Mutating a minibinder against an Amycolatopsis chorismate mutase domain-containing protein

The target was a chorismate mutase domain-containing protein from Amycolatopsis, represented by this sequence: MPEQQGTLDFRTDRARIDQLDQSIIALLRQRLEISRSIQQRRTETGGARIAEGREEAVIGRYRDALGGTGGALAETLLRLCRGTEPGRTRP

The starting binder, and first parent, was: SSSLSSAEREEIAMLIAIATVARAAILKQNGSGYTDEDFDEYFDRTREKIKGSPRALAEFERLIAAFRA

Structure prediction before any mutation:
């Protein structure tokens, strides 16, 4: 693997880009697993209302960081967390 | 084992789609100098990775549309 030198030119380092995407995917999987575990515990204690407020907070956090695209990303991620997606709003 | 169920493959494809658009959004926000053609090439690479998951591909196109709005 050639040594990457200190530029932010992602266009010239596809192997490095692929590795970074793998790391992002791993973090997203970890988030999904934690979110599903929390949701499972909440259903035993009447947590549906709490989940709704947290979903709004998650969407807001992503939107604050990444704009409208962030909001859309968060919505997709939350559908995955609920475990019945992508079929909640059927294609 | 390294064998993945079809549900696991679909989840991974969805995560790849999300990661691609998230990274594209970061690059655009930071003024990276990435051209529209650079983004198209990046999106095409992801389409190839996830083409076996029609649901992930549909969601990817929806996320790209949000990115370009």
């Amino acid at each position: 693997m050639p040594e990457q030198q200190g530029t932010l030119d992602f266009r010239t380092d596809r192997a490095r880009i692929d590795q970074l995407d793998q790391s992002i995917i791993a973090l997203l999987r970890q988030r999904l697993e934690i979110s599903r575990s929390i949701q499972q515990r909440r259903t035993e204690t009447g947590g549906a209302r709490i989940a709704e407020g947290r979903e709004e907070a998650v969407i807001g956090r992503y939107r604050d960081a990444l704009g409208g695209t962030g909001g859309a990303l968060a919505e997709t991620l939350l559908r995955l967390c609920r475990g019945t997606e992508p079929g909640r709003t059927r294609p | 084992s390294s064998s993945l169920s079809s549900a696991e493959r679909e989840e991974i494809a969805m995560l790849i789609a999300i990661a691609t658009v998230a990274r594209a959004a970061i690059l655009k926000q930071n003024g990276s100098g990435y051209t529209d053609e650079d983004f198209d090439e990046y999106f095409d690479r992801t389409r190839e990775k996830i083409k076996g998951s029609p649901r992930a591909l549909a969601e990817f196109e929806r996320l790209i549309a949000a990115f370009r709005a």

Every structure and effect described here came from a computed prediction of the interface, not from measurement.

The first variant carried Gln29→Arg in the binder's first helix, where the glutamine hydrogen-bonded to the backbone of target Ala65. Predicted binding was about the same as the parent's. Arginine made the same bond, so its charge apparently added little, and the mutation was not kept.

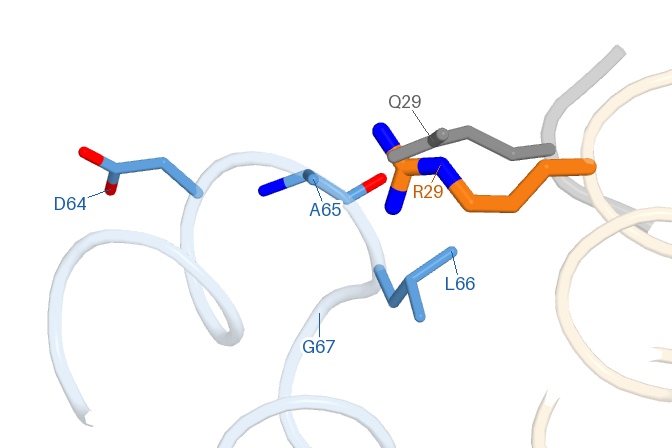
Gln29→Arg, with the old side chain in gray, the new one in orange, and target Asp64, Ala65, Leu66 and Gly67 in blue. Throughout, dashed lines are the polar contacts of just the one model drawn; some don't hold up in repeat predictions, and the text doesn't count them.

Met14→Arg in helix 1 was paired with Arg55→Trp in helix 3. Met14 rested on target Leu80, while Arg55 had no stable partner on the target. This variant was a poorer predicted binder and was dropped. It could not be placed reliably on the target, leaving no contacts to interpret. A charge beside the nonpolar Leu80 may have been unfavorable, but either mutation could have been responsible.

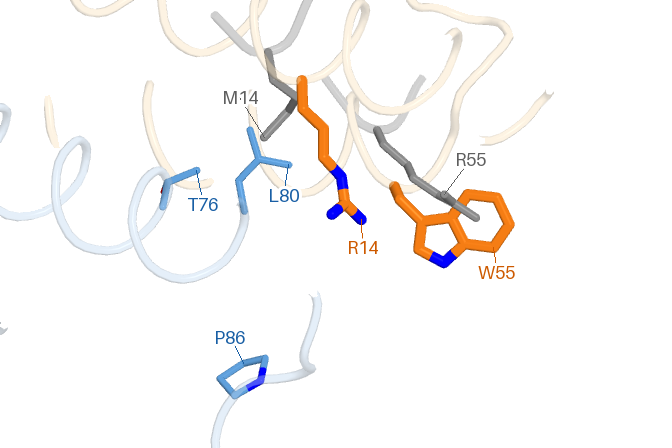
Met14→Arg and Arg55→Trp, with target Thr76, Leu80 and Pro86.

Next came Ala22→Pro in helix 1 and Phe67→Leu in helix 3. Ala22 grazed target Leu73, and Phe67 lay against target Thr69. The result was a far poorer predicted binder with no dependable bound arrangement, so the parent stayed. Proline lacks the backbone NH that a helix uses for hydrogen bonding, which made it the likelier cause, although it was not tested alone.

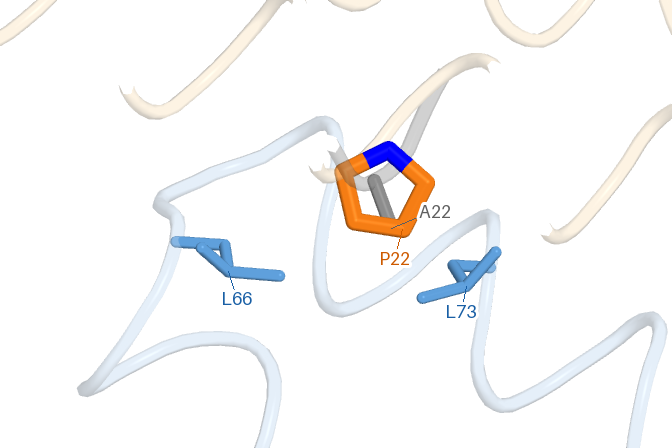
Ala22→Pro, with target Leu66 and Leu73.

Met14→Ala shortened the binder side chain that rested on target Leu80. The variant was neither a better nor a poorer predicted binder, and was set aside. Alanine still reached Leu80, and binder Tyr42 picked up a contact with target Phe10. The length of methionine therefore seemed dispensable.

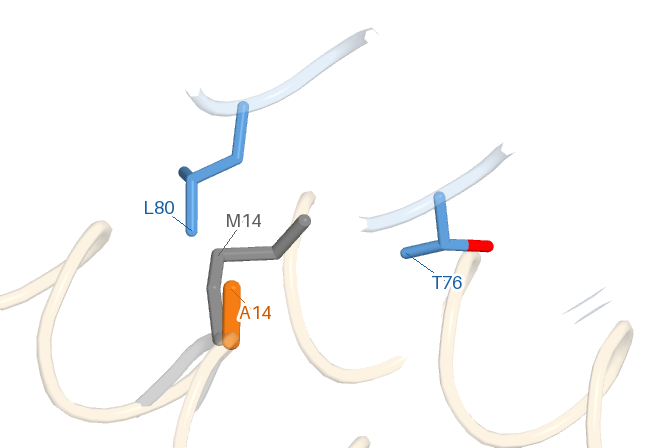
Met14→Ala, with target Thr76 and Leu80.

Tyr34→Trp changed a binder loop residue that touched target Phe10, while Arg45→Ala removed a helix 2 charge lying near the likewise positive target Arg14. Predicted binding hardly moved, and neither mutation was kept. Tryptophan lay against target Ile17 instead, and alanine made no lasting contact. Either relieving the repulsion mattered little, or the two changes offset each other.

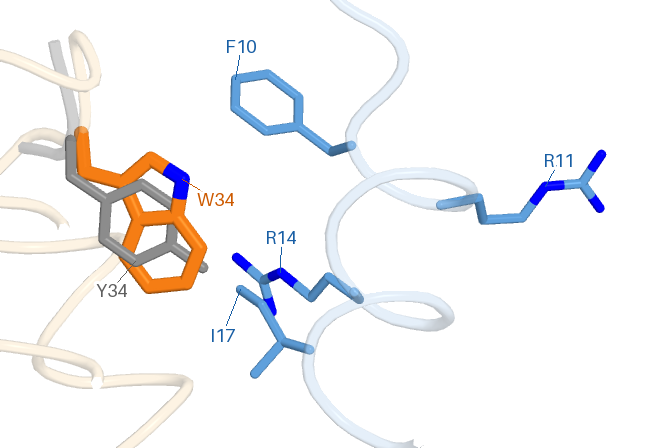
Tyr34→Trp, with target Phe10, Arg11, Arg14 and Ile17.

Ala7→Ser altered a residue early in helix 1 that had no consistent contact with the target. It gave a comparable predicted binder and was not retained. Serine also stayed clear of the target, which probably explained the lack of effect, although binder Tyr34 lost its contact with target Phe10.

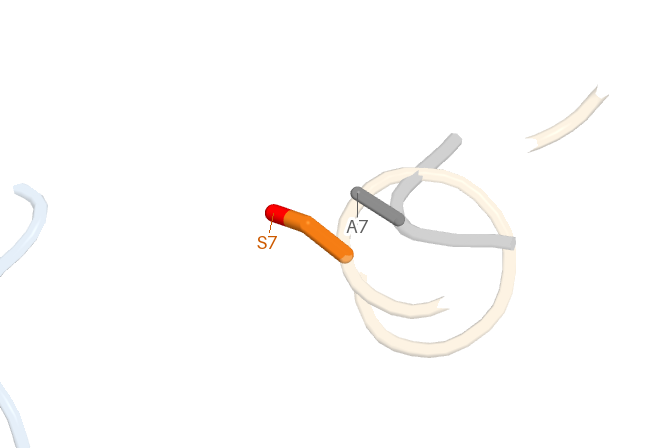
Ala7→Ser, with no target residue near enough to be drawn.

Met14→Gln and Tyr34→Pro replaced the residues touching target Leu80 and Phe10, respectively. Together they made a far poorer predicted binder, which was discarded. Its position on the target was too uncertain to reveal why. Proline may have distorted the loop while removing an aromatic ring, and a polar amide may have suited Leu80 less than methionine or alanine did.

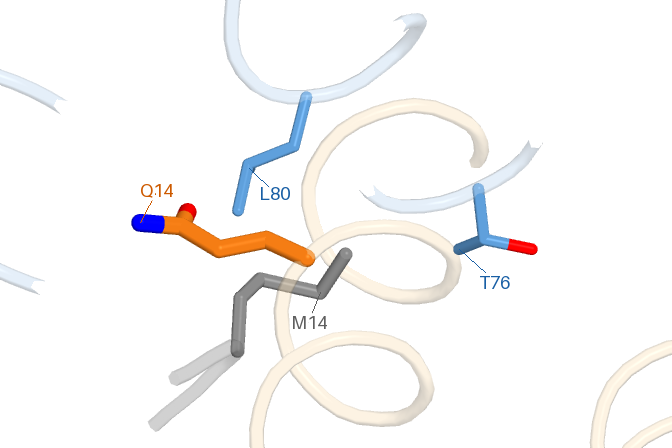
Met14→Gln, with target Thr76 and Leu80.

Ala22→Ile enlarged the helix 1 residue that only grazed target Leu73. This variant was a better predicted binder and became the parent. Isoleucine nestled against target Ile24, Leu28 and Leu73. It probably filled a hydrophobic space that alanine's methyl group had left open, burying more nonpolar surface, and as the only mutation it could be credited with the gain.

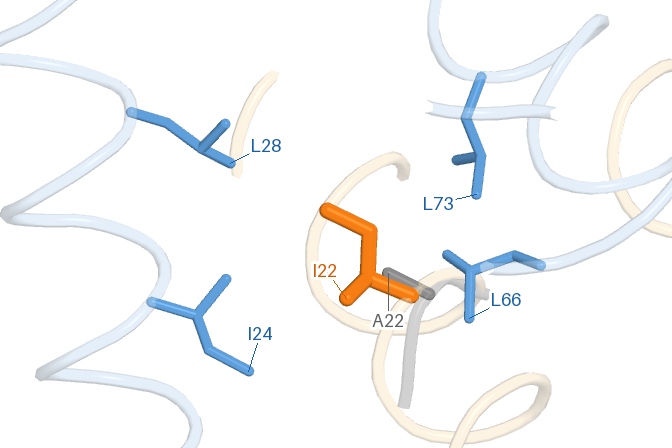
Ala22→Ile, with target Ile24, Leu28, Leu66 and Leu73.

On this parent, Ile12→Glu was combined with Ala25→His, both in helix 1. Ile12 had no regular target contact, whereas Ala25 sat against target Leu66 and Thr69. The pair yielded a poorer predicted binder and was rejected. Glu12 formed a salt bridge with target Arg29, but His25 touched only Leu66. Binder Ile22 also lost target Leu28, and binder Gln29 lost its bond to target Ala65, suggesting that the bulky histidine had pushed this stretch of helix out of place.

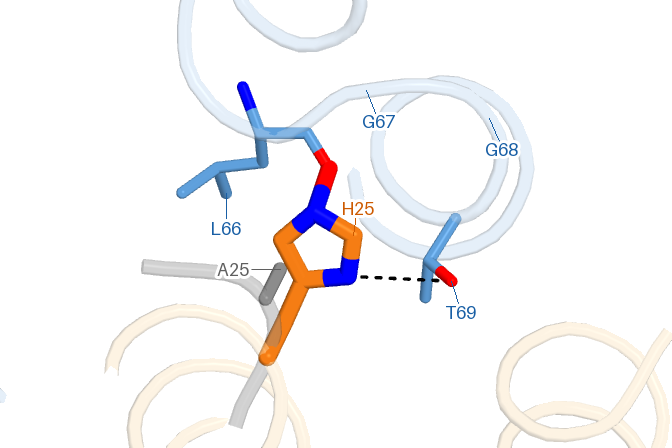
Ala25→His, with target Leu66, Gly67, Gly68 and Thr69.

Another variant joined Ile12→Glu with Tyr34→Trp. In the parent, Ile12 lacked a stable target partner and Tyr34 touched target Phe10. This was a better predicted binder, and both mutations entered the parent alongside Ile22. Glu12 again paired with target Arg29 and Trp34 lay on target Ile17, although binder Arg23 lost Ile17 and binder Ala25 lost target Thr69. A complementary charge and a broader ring could each have helped, but neither was tested alone.

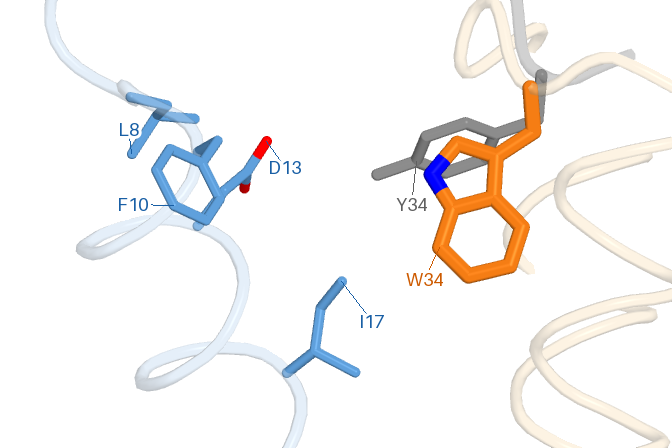
Tyr34→Trp, with target Leu8, Phe10, Asp13 and Ile17.

Val21→Leu and Gln29→Arg followed in helix 1, where Val21 touched target Leu73 and Gln29 bonded to the backbone of target Ala65. The variant was about as good a predicted binder as the parent, which stayed. Both interactions survived, and the new arginine also leaned on target Ala65 and Leu66. Other contacts came and went, perhaps cancelling out: binder Arg45 gained a salt bridge to target Asp18, for example, while binder Ala66 lost a backbone hydrogen bond to target Thr69.

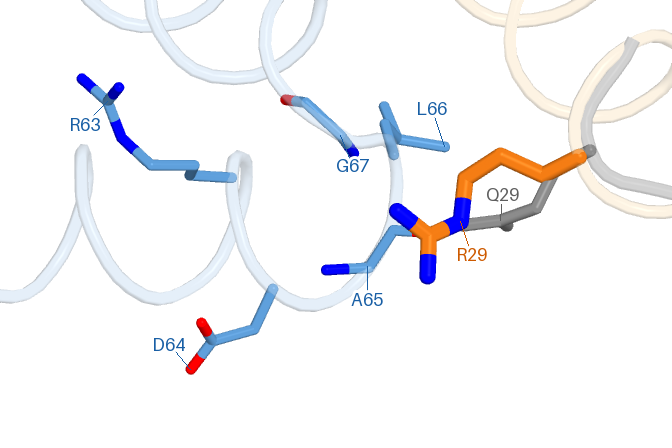
Gln29→Arg, with target Arg63, Asp64, Ala65, Leu66 and Gly67.

Leu15→Ile in helix 1 came with Leu63→Ser in helix 3. Leu15 contacted target Arg29, Leu32 and Leu80, and Leu63 covered target Ala72, Leu73 and Thr76. A far poorer predicted binder resulted, and both leucines were retained. Ile15 shifted to target Ile25, Leu28 and Leu32, while Ser63 only brushed Leu73 and Thr76. Uncovering that largely nonpolar patch was a plausible cause, though the branching of isoleucine close to the backbone may also have cost something.

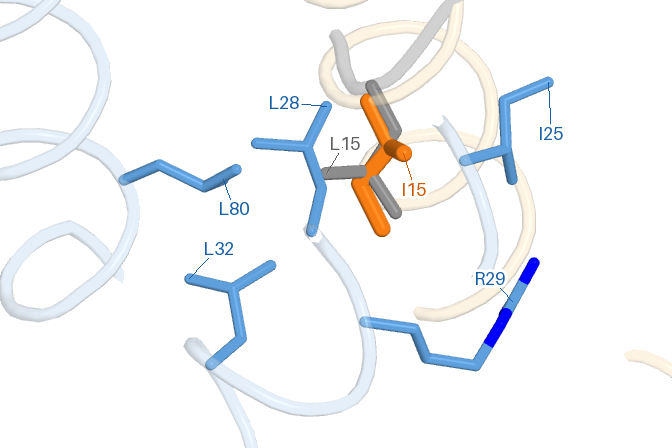
Leu15→Ile, with target Ile25, Leu28, Arg29, Leu32 and Leu80.

Ile18→Leu reshaped a helix 1 side chain lying against target Leu28, Thr76 and Leu77. Predicted binding was essentially unchanged, so isoleucine stayed. Leucine held on to Thr76 and Leu77 and exchanged Leu28 for target Leu73, apparently an even trade between hydrophobic contacts.

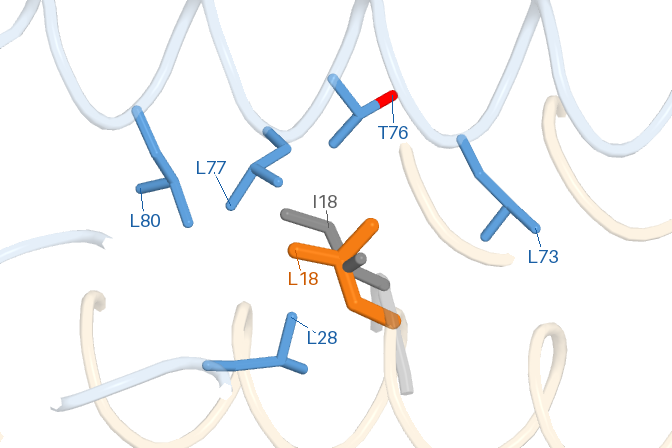
Ile18→Leu, with target Leu28, Leu73, Thr76, Leu77 and Leu80.

Tyr42→Phe removed a hydroxyl group in helix 2, and Phe67→Tyr added one in helix 3. Tyr42 touched and hydrogen-bonded to target Asp21, while Phe67 skimmed target Thr69. The variant was a far poorer predicted binder and was dropped. Phe42 had no persistent target contact, whereas Tyr67 settled against Thr69. Elsewhere, binder Ala25 lost target Leu66 and binder Arg23 regained target Ile17. The missing bond to the Asp21 carboxylate was the most evident explanation, but harm from Tyr67 could not be excluded.

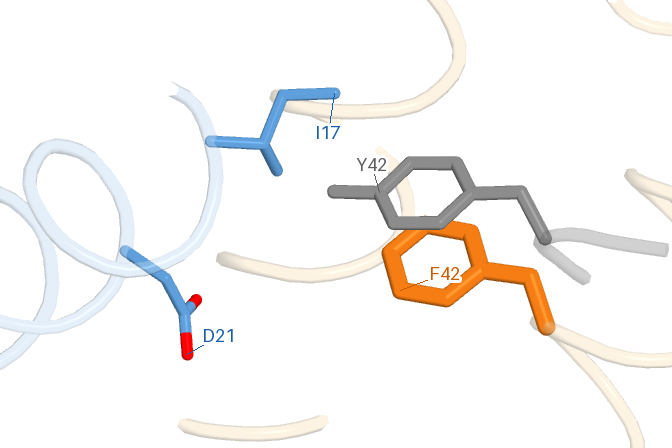
Tyr42→Phe, with target Ile17 and Asp21.

Arg55→Leu and Phe67→Leu changed helix 3 residues that made only glancing contact with target Thr84 and Thr69, respectively. They gave a similar predicted binder and were not carried forward. Leu55 had no regular partner, Leu67 touched Thr69 and made a backbone hydrogen bond to it, and binder Arg45 paired with target Asp18. This tolerance of leucine at position 67 strengthened the suspicion that proline had caused the earlier loss with Ala22→Pro and Phe67→Leu.

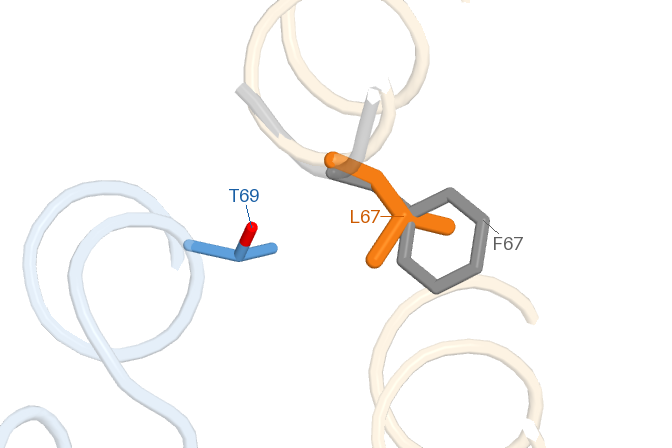
Phe67→Leu, with target Thr69.

Ile16→Arg and Arg23→Leu were made together in helix 1. Ile16 scarcely reached target Ile25, and Arg23 lay against target Ile24. The combination was a better predicted binder and became the parent. Arg16 rested on Ile25, Leu23 fitted among target Ile17, Leu20 and Ile24, and binder Glu41 gained a contact with target Phe10. Leucine probably suited that hydrophobic patch better than a charged residue did, while Arg16 could offer Ile25 the nonpolar stem of its side chain. Their separate contributions remained unknown.

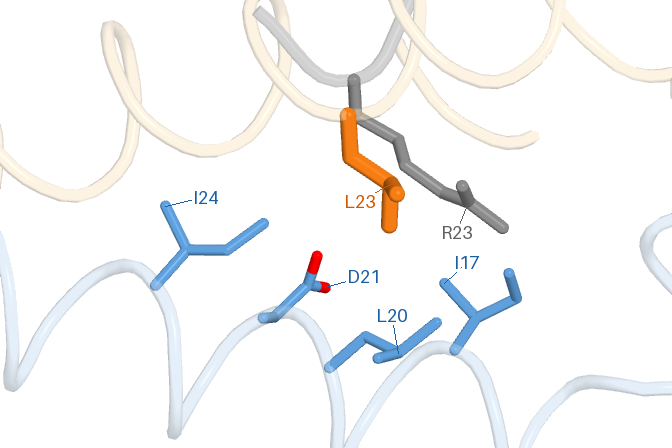
Arg23→Leu, with target Ile17, Leu20, Asp21 and Ile24.

Ile18→Leu and Gln29→Arg were then combined. Ile18 still touched target Leu28, Thr76 and Leu77, and Gln29 still bonded to the backbone of target Ala65. As a predicted binder, the variant was level with the parent and did not replace it. Leu18 again traded Leu28 for target Leu73, and the arginine merely brushed Ala65, suggesting that the hydrogen bond there was not essential.

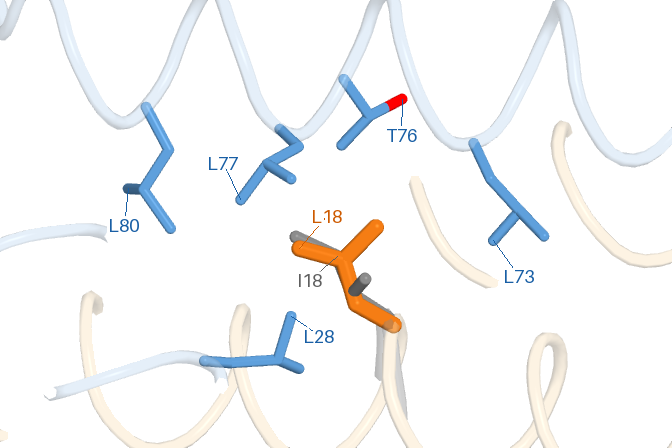
Ile18→Leu, shown with target Leu28, Leu73, Thr76, Leu77 and Leu80.

Ile18→Leu was also paired with Ile26→Thr in the same helix. Ile18 lay on target Leu28, Thr76 and Leu77, while Ile26 just reached target Leu66. Predicted binding stayed about the same, and the parent was kept. Leu18 retained Thr76 and Leu77, Thr26 remained at the fringe of Leu66, and binder Ala25 regained target Thr69. Position 26 probably made too little contact for its polarity to matter.

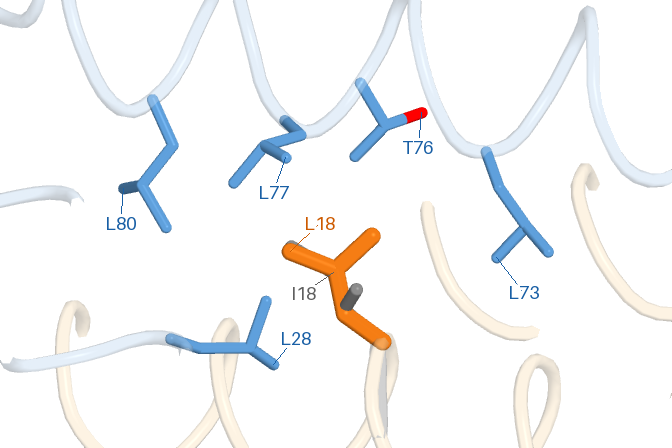
Ile18→Leu, alongside target Leu28, Leu73, Thr76, Leu77 and Leu80.

The best design overall carried Ile12→Glu, Ile16→Arg, Ala22→Ile, Arg23→Leu and Tyr34→Trp. It was a far better predicted binder than the starting design, with a confidently modelled interface.

Its sequence was: SSSLSSAEREEEAMLRAIATVILAAILKQNGSGWTDEDFDEYFDRTREKIKGSPRALAEFERLIAAFRA

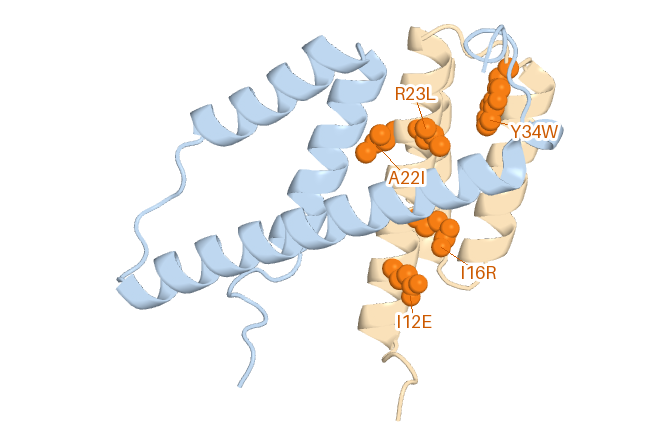
The final complex, with the target in pale blue, the binder in pale orange, and side chains that differ from the start as orange spheres.

Against this target, the predictions favored a broad hydrophobic face on the binder's first helix. Leu15, Ile18, Ile22 and Leu23 covered a surface that included target Ile17, Leu20, Ile24, Leu28, Leu73, Leu77 and Leu80, and binder Leu63 extended that cover from helix 3. The clearest preference was for isoleucine over alanine at position 22. Paired mutations also pointed to leucine at 23 with arginine at 16, and to tryptophan at 34, over target Phe10 and Ile17, with glutamate at 12 facing target Arg29.

Around this core, the favored design kept the hydrogen bond from binder Tyr42 to target Asp21, along with untested salt bridges from binder Glu11 and Glu59 to target Arg36 and Arg79. The predictions tolerated alanine at binder position 14, leucine at 18, 21 and 67, threonine at 26 and arginine at 29, without rewarding them. On the less certain evidence of paired mutations, they favored avoiding proline at 22 or 34, a charged or polar residue at 14, bulk at 25, a small polar residue at 63, and loss of the hydroxyl at 42.